# A minibinder against glycine cleavage complex protein H

The target was protein H of the glycine cleavage complex from Planctomycetota, possibly a single domain of it. Its binding site combined a glutamate-rich helical surface with neighbouring loops.

Target sequence: MKSVKLKYSLEHSWIELKRKVVTIGITDYLLSELGDLIDLSLPKVGEEMLTGISYGEIESISVLHDLIAPIDGEIVKVNSDLVNSLGILQKDPFGNGWFMKVRIAQPEQLDNLMDEEEYDEYKRSIKREEKEDGKRKIKVGRKRIIKSKSRSKTKSKGRSKKKRK

Starting binder, 75 residues: QARLLNIRDFLKHFLFDKDAGKVFAQLADADYSDEERARYEAIKRKYADVGSMGMYRLMLEIYRLAVDYNRRVAQ

This is the structural model for those sequences.
């Protein structure tokens, strides 16, 4: 297992630290939940990220999903190739599918993130809970079609289910 | 002097020990603002209603509360 230095967030980001700069992207698990991708909105170089706050959006056929910052920092690079070719993201999410590089002031924030084993267990716990819900309950009225709107700076309207309505 | 919450420890208790009681015991003495206190109490009420069946969703709410708290306290 060679996942040294990768950390993972509860919102399915992966994070790789090199000195005071982290590279951030989203995991293959999130991509499988989203399905076919339509668009990706990332912030600009020089903007700040605050943990827990939306930094962008990713749109699939079924959902508009908010991208939630996994750490605090300043964006110093954005993957311009990715914005023009979403296929890169689906083909190589941990490599060429990186989103951005962020300078961090508090590297101890990485201690709050999951390692690979913890993230694998987290993914299993999600699947168990979804299986129990689908088996026992009808979720009428919980899956509204989220109306798409033109892009805005702080838009966050995604519901995280992989359904089109 | 307020201490930072140990978020990684909370995650371990949820993921491996499945012991929300330890998580809430550690969260109970934090020096919350009024808004944070209200969020904490809402999470506790939700946990009382859903139990272990809804724990991963509550884990996200607890995580976000702890992050916001730590950001405020560290300022």
């Amino acid at each position: 297992m060679k996942s040294v230095k990768l950390k993972y967030s509860l919102e399915h980001s992966w994070i790789e630290l090199k000195r005071k700069v982290v590279t951030i992207g989203i995991t293959d698990y999130l991509l499988s939940e989203l399905g076919d991708l339509i668009d990706l909105s990332l912030p600009k170089v020089g903007e700040e990220m605050l943990t827990g706050i939306s930094y962008g959006e990713i749109e699939s056929i079924s959902v508009l999903h908010d991208l939630i910052a996994p750490i605090d920092g300043e964006i110093v690079k954005v993957n311009s190739d990715l914005v023009n070719s979403l296929g890169i993201l689906q083909k190589d999410p941990f490599g060429n599918g990186w989103f951005m590089k962020v300078r961090i002031a508090q590297p101890e924030q990485l201690d709050n993130l999951m390692d690979e084993e913890e993230y694998d267990e987290y993914k299993r716990s999600i699947k168990r809970e979804e299986k129990e819900d689908g088996k026992r309950k009808i979720k009428v009225g919980r899956k509204r079609i989220i109306k798409s709107k033109s892009r805005s700076k702080t838009k966050s309207k995604g519901r995280s289910k992989k359904k089109r309505k | 002097q307020a201490r930072l919450l140990n978020i990684r420890d909370f995650l371990k208790h949820f993921l491996f020990d499945k012991d929300a009681g330890k998580v809430f015991a550690q969260l109970a003495d934090a020096d919350y603002s009024d808004e944070e206190r209200a969020r904490y109490e809402a999470i506790k009420r939700k946990y009382a209603d859903v139990g272990s069946m809804g724990m991963y969703r509550l884990m996200l709410e607890i995580y976000r509360l702890a992050v916001d708290y730590n950001r405020r306290v560290a300022q």

The site offered nonpolar surface at target L10, M114, Y122 and I126, among acidic residues such as E11, D115, E118, E121 and E129. The binder faced it mainly with helices 1 and 4. All structures were computer models, and the effects on binding were predicted from them, not measured. Each design was compared with the template, meaning the best sequence up to that point.

## 1. I7H

Binder I7, in helix 1, rested against target N112. Changing it to histidine decreased predicted affinity, and the design had no reliable binding pose. A polar ring may have been a poor substitute for compact aliphatic packing.

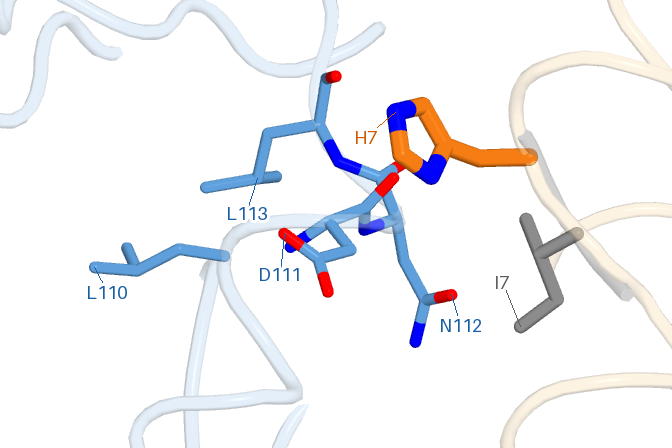
I7H laid onto the template's pose, with the old side chain gray, the new one orange, and target L110, D111, N112 and L113 blue. These views use one predicted model apiece and draw its polar contacts as dashes; the text counts only contacts that most of the models share.

## 2. R71V

In helix 4, binder R71 made a hydrogen bond to the backbone of target T51. The design with valine here scored below the template and could not be placed with confidence. Valine's short side chain has no hydrogen-bond donor, which could account for the loss.

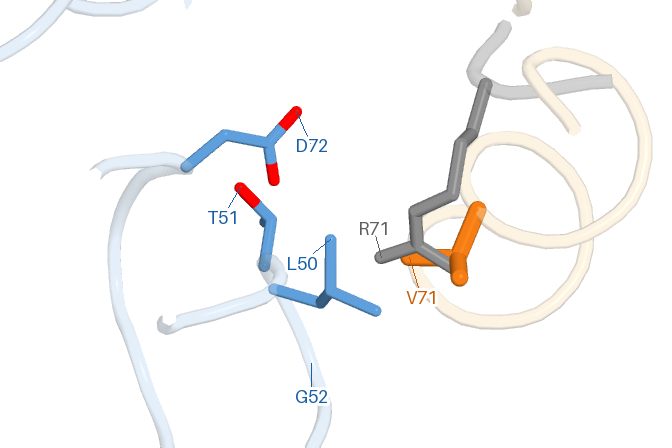
R71V beside target L50, T51, G52 and D72.

## 3. L15S

Serine replaced binder L15, a helix 1 residue nestled against target M114, E118 and Y122. The change was predicted to be harmful. No dependable pose emerged, but a small hydroxyl side chain would probably leave this largely nonpolar patch poorly covered.

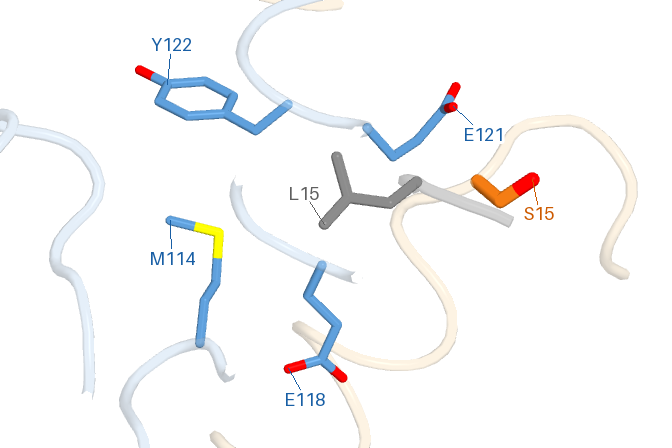
L15S superimposed on the template's pose, with target M114, E118, E121 and Y122.

## 4. R71S

Binder R71, the partner of the target T51 backbone, was changed to serine. This design ranked lower, and its placement was uncertain. Serine can donate a hydrogen bond, but presumably could not supply arginine's reach or charge.

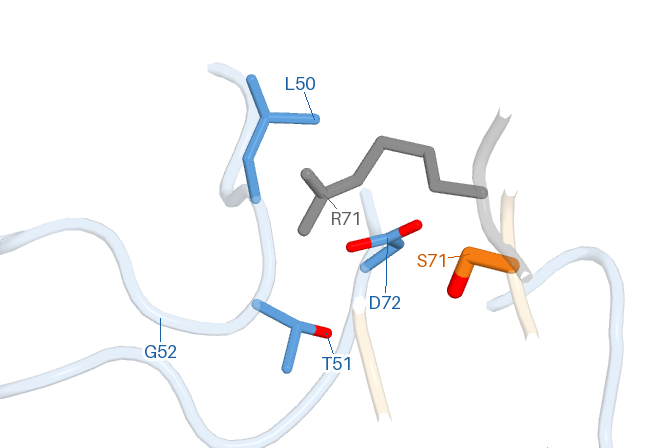
R71S near target L50, T51, G52 and D72.

## 5. R71E

Glutamate reversed the charge of the same arginine facing target T51. Predicted affinity decreased, again without a well-defined pose. A carboxylate cannot donate a hydrogen bond to a backbone carbonyl, and nearby target D72 may have repelled it.

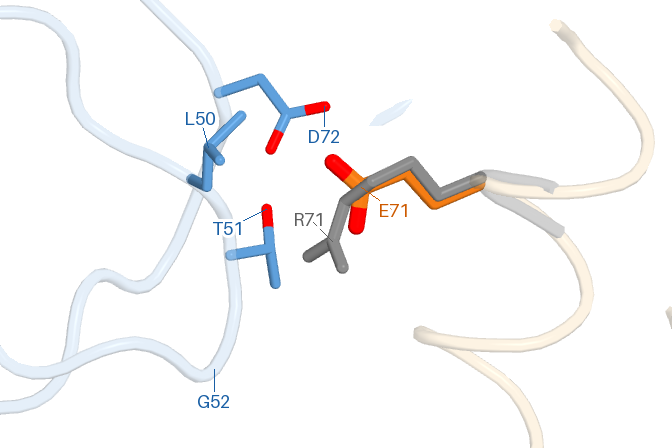
R71E laid onto the template's pose, with target L50, T51, G52 and D72.

## 6. M55W

Binder M55, in helix 4, only grazed target E129. Tryptophan in its place was predicted to be harmless but no better, so the template was kept.

W55 made a backbone hydrogen bond to target E129, as did binder Y56. Binder R71 gained contact with target L50, while binder M59 lost target L10. These shifts may have offset one another, and the large ring itself apparently found little to grip.

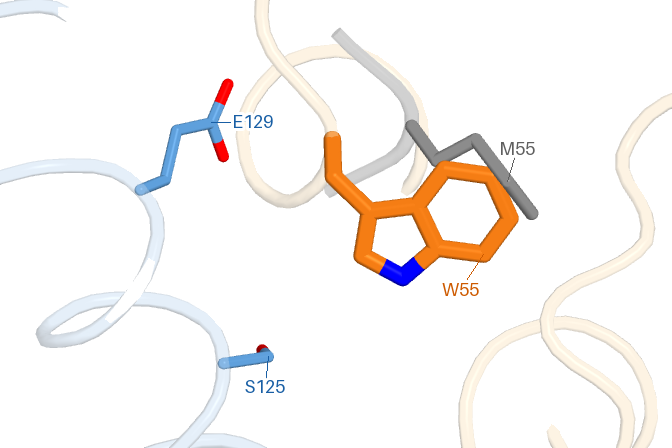
M55W with target S125 and E129.

## 7. Y56V

Binder Y56, in helix 4, lay against target I126 and E129. With valine there, the modelled interaction became much stronger, and this design became the template.

V56 kept both contacts and added target S125. Both it and binder M55 formed backbone hydrogen bonds to target E129. Similar bonds had appeared with M55W to no advantage, so the likelier explanation was fit: a compact side chain may have let the two helices sit together more snugly.

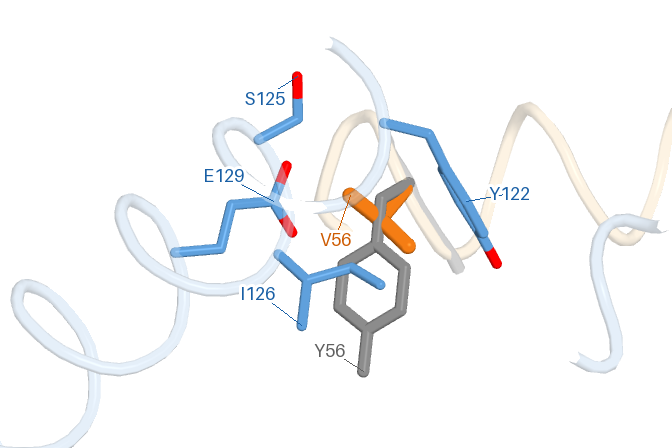
Y56V among target Y122, S125, I126 and E129.

## 8. R71D

In the template carrying V56, binder R71 formed a salt bridge with target D72. A change to aspartate scored far below that template and yielded no trustworthy pose. Setting one short acid opposite another probably turned attraction into repulsion.

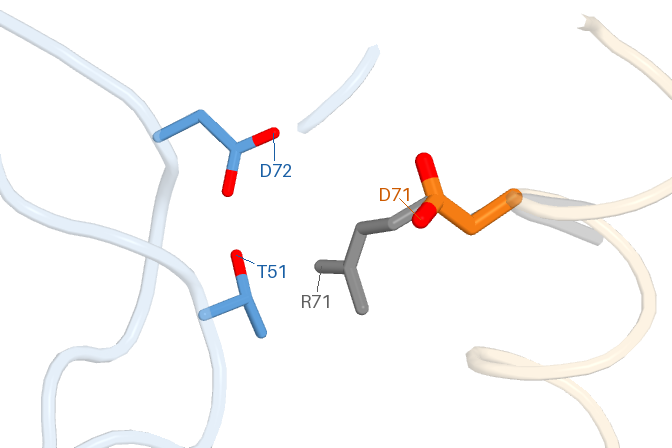
R71D overlaid on the template's pose, beside target T51 and D72.

## 9. K18T

Threonine replaced binder K18, a loop residue that formed a salt bridge with target E121 and a hydrogen bond with S125, while lying near the like-charged R128. Predicted affinity decreased sharply.

T18 made no consistent contact with the target. The likely cost was the loss of lysine's polar interactions with nothing gained elsewhere, even though the repulsion from target R128 was also removed.

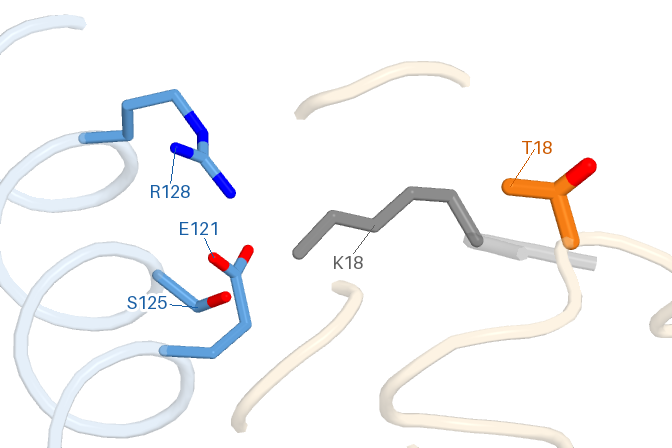
K18T with target E121, S125 and R128.

## 10. R71I

Binder R71, paired with target D72, was changed to isoleucine. The design ranked far lower, and its binding geometry was unresolved. With nonpolar, hydroxyl and acidic replacements all disfavored, the position appeared to need a long, positively charged hydrogen-bond donor.

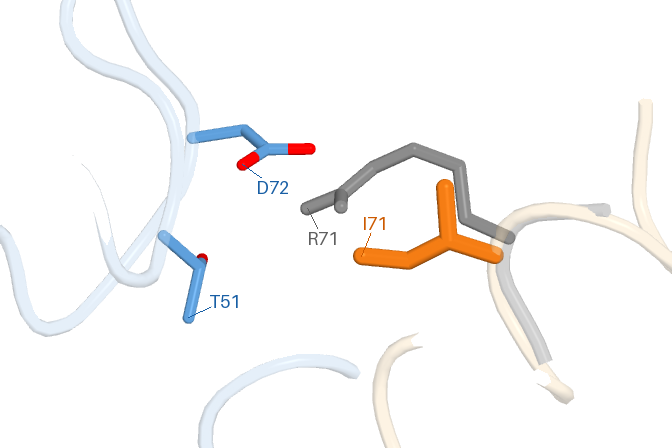
R71I placed on the template's pose, with target T51 and D72.

## 11. V56W

Binder V56 touched target S125, I126 and E129 and made a backbone hydrogen bond to the last. Changing it to tryptophan made the modelled interaction much weaker.

W56 retained the hydrogen bond and the I126 and E129 contacts but lost S125, and binder L15 parted from target M114. Like tyrosine, tryptophan was probably too bulky for close seating here, with effects that reached helix 1.

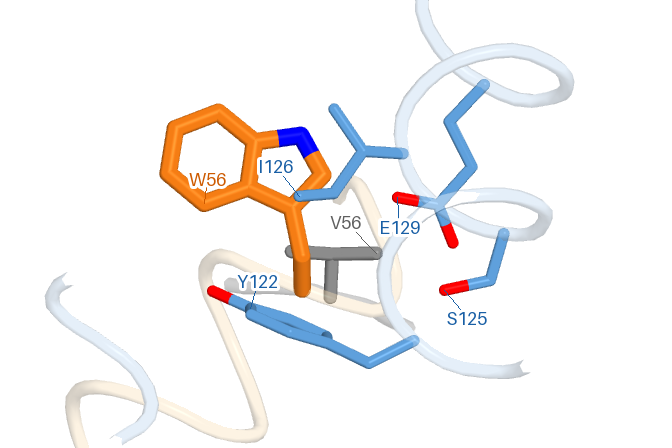
V56W among target Y122, S125, I126 and E129.

## 12. G54Y

Tyrosine replaced binder G54, a loop residue in marginal contact with target E129. The design scored about level with the template and was not carried forward.

Y54 hydrogen-bonded to target R136, binder R57 gained a salt bridge with target D133, and binder R8 no longer lay near the like-charged target K7. These favorable-looking contacts did not explain the unchanged result.

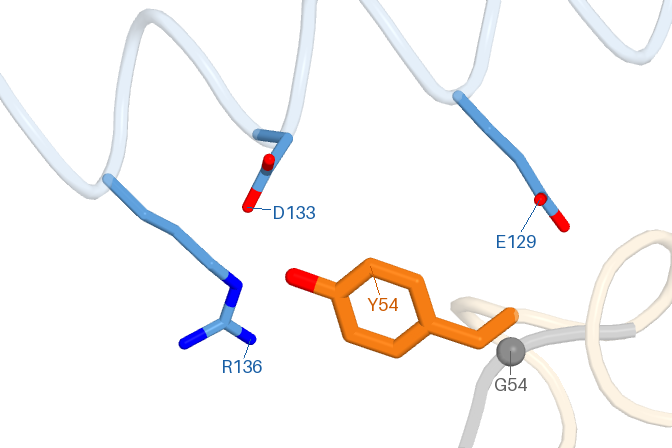
G54Y near target E129, D133 and R136.

## 13. L11P

Binder L11, in helix 1, leaned on target L10. The change to proline was predicted to be harmful.

P11 touched target L10 and M114, but the binder shifted. Its R57 gained a backbone hydrogen bond to target E129 and a salt bridge with D133, and its Y63 met target E11. Meanwhile binder I7 lost target N112, and binder R8 left target K7 and lost its hydrogen bond to the L113 backbone. Proline lacks the amide hydrogen that a helix relies on, so distortion of helix 1 plausibly outweighed the gains.

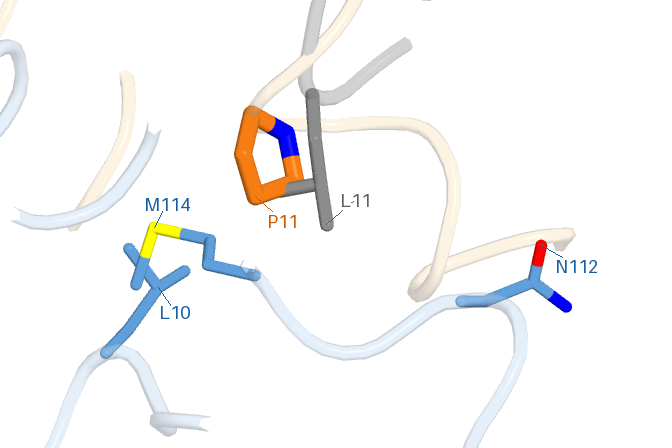
L11P with target L10, N112 and M114.

## 14. R64Y

Binder R64, in helix 4, formed a salt bridge with target E11. With tyrosine in its place, predicted affinity increased, and the change joined Y56V in the template.

Y64 held target E11 through a hydrogen bond and also lay against G52. Glycine leaves the backbone accessible to a flat ring, so tyrosine probably added packing while preserving a polar link.

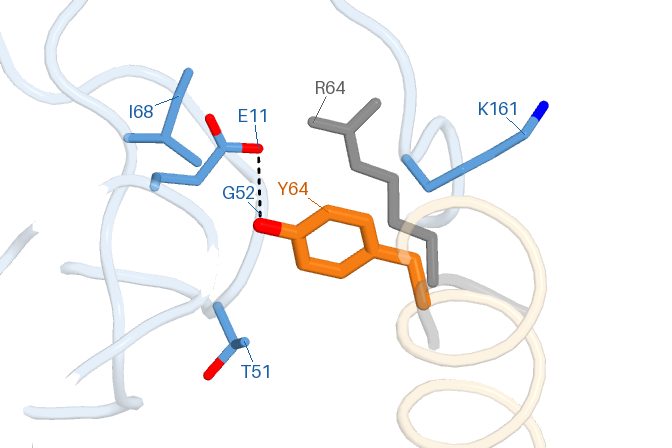
R64Y with target E11, T51, G52, I68 and K161.

## 15. K18S

Binder K18 still bonded to target E121 and S125, close to R128, when it was changed to serine. Predicted affinity was essentially unchanged, and the template kept lysine.

S18 had no lasting target contact, but binder R57 gained salt bridges with target E129 and D133 and a backbone hydrogen bond to E129. These may have supplied the compensation missing from K18T. The templates also differed, so the contrast could not be assigned to serine versus threonine alone.

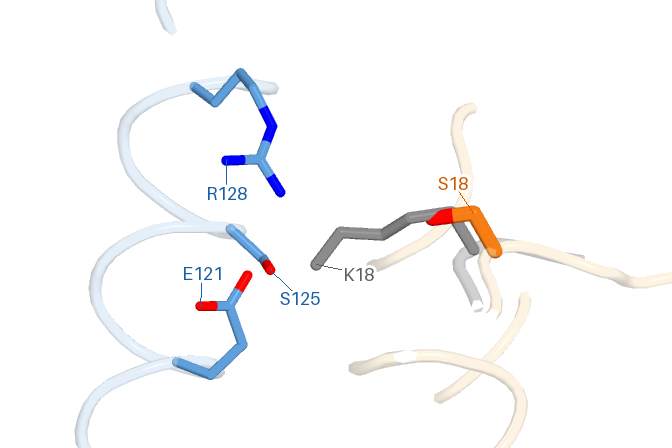
K18S with target E121, S125 and R128.

## 16. M55W

Binder M55, now making a backbone hydrogen bond to target E129, was again changed to tryptophan. The design ranked alongside the template and was not adopted.

W55 kept that bond, as might be expected of a main-chain interaction. Binder V56 lost its contact with target S125, suggesting that this contact alone did not account for valine's advantage.

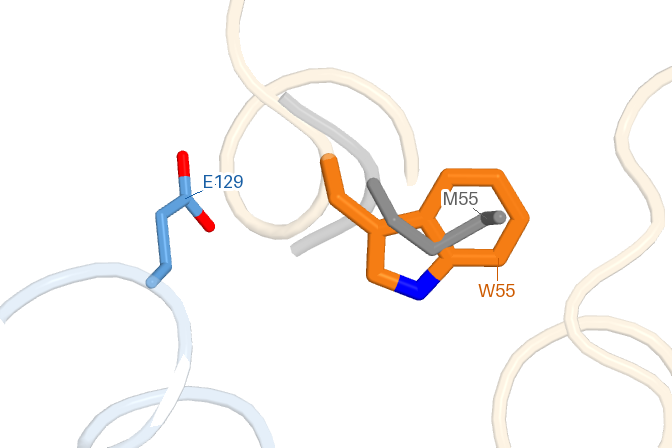
M55W beside target E129.

## What the predictions favored

The best design carried Y56V+R64Y. It ranked far above the start, and its interface was modelled with confidence.

Final sequence: QARLLNIRDFLKHFLFDKDAGKVFAQLADADYSDEERARYEAIKRKYADVGSMGMVRLMLEIYYLAVDYNRRVAQ

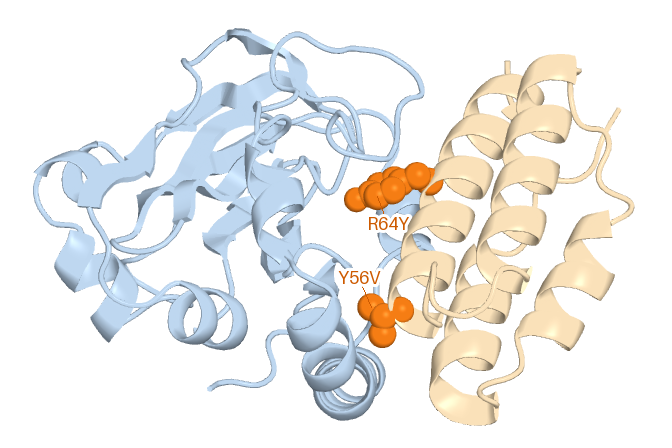
The final complex, with the target pale blue, the binder pale orange, and the side chains changed by Y56V+R64Y as orange spheres.

On binder helix 4, the predictions favored a compact nonpolar residue at 56 against target Y122, S125, I126 and E129. They preferred tyrosine at 64, meeting target E11 and G52, and arginine at 71, reaching target D72. On helix 1, they favored keeping the aliphatic I7, L11 and L15 against target N112, L10 and the Y122 patch, respectively. Lysine at binder position 18 suited target E121 and S125, although it seemed dispensable when other contacts compensated. Binder R8, F16, M59, L60, Y63 and V67 also lined the interface but were never varied.

The changes to avoid, by these predictions, were bulky aromatics at binder position 56, histidine at 7, proline at 11, serine at 15, threonine at 18, and short, nonpolar or acidic residues at 71. Larger side chains at 54 and 55 were tolerated but brought no predicted gain.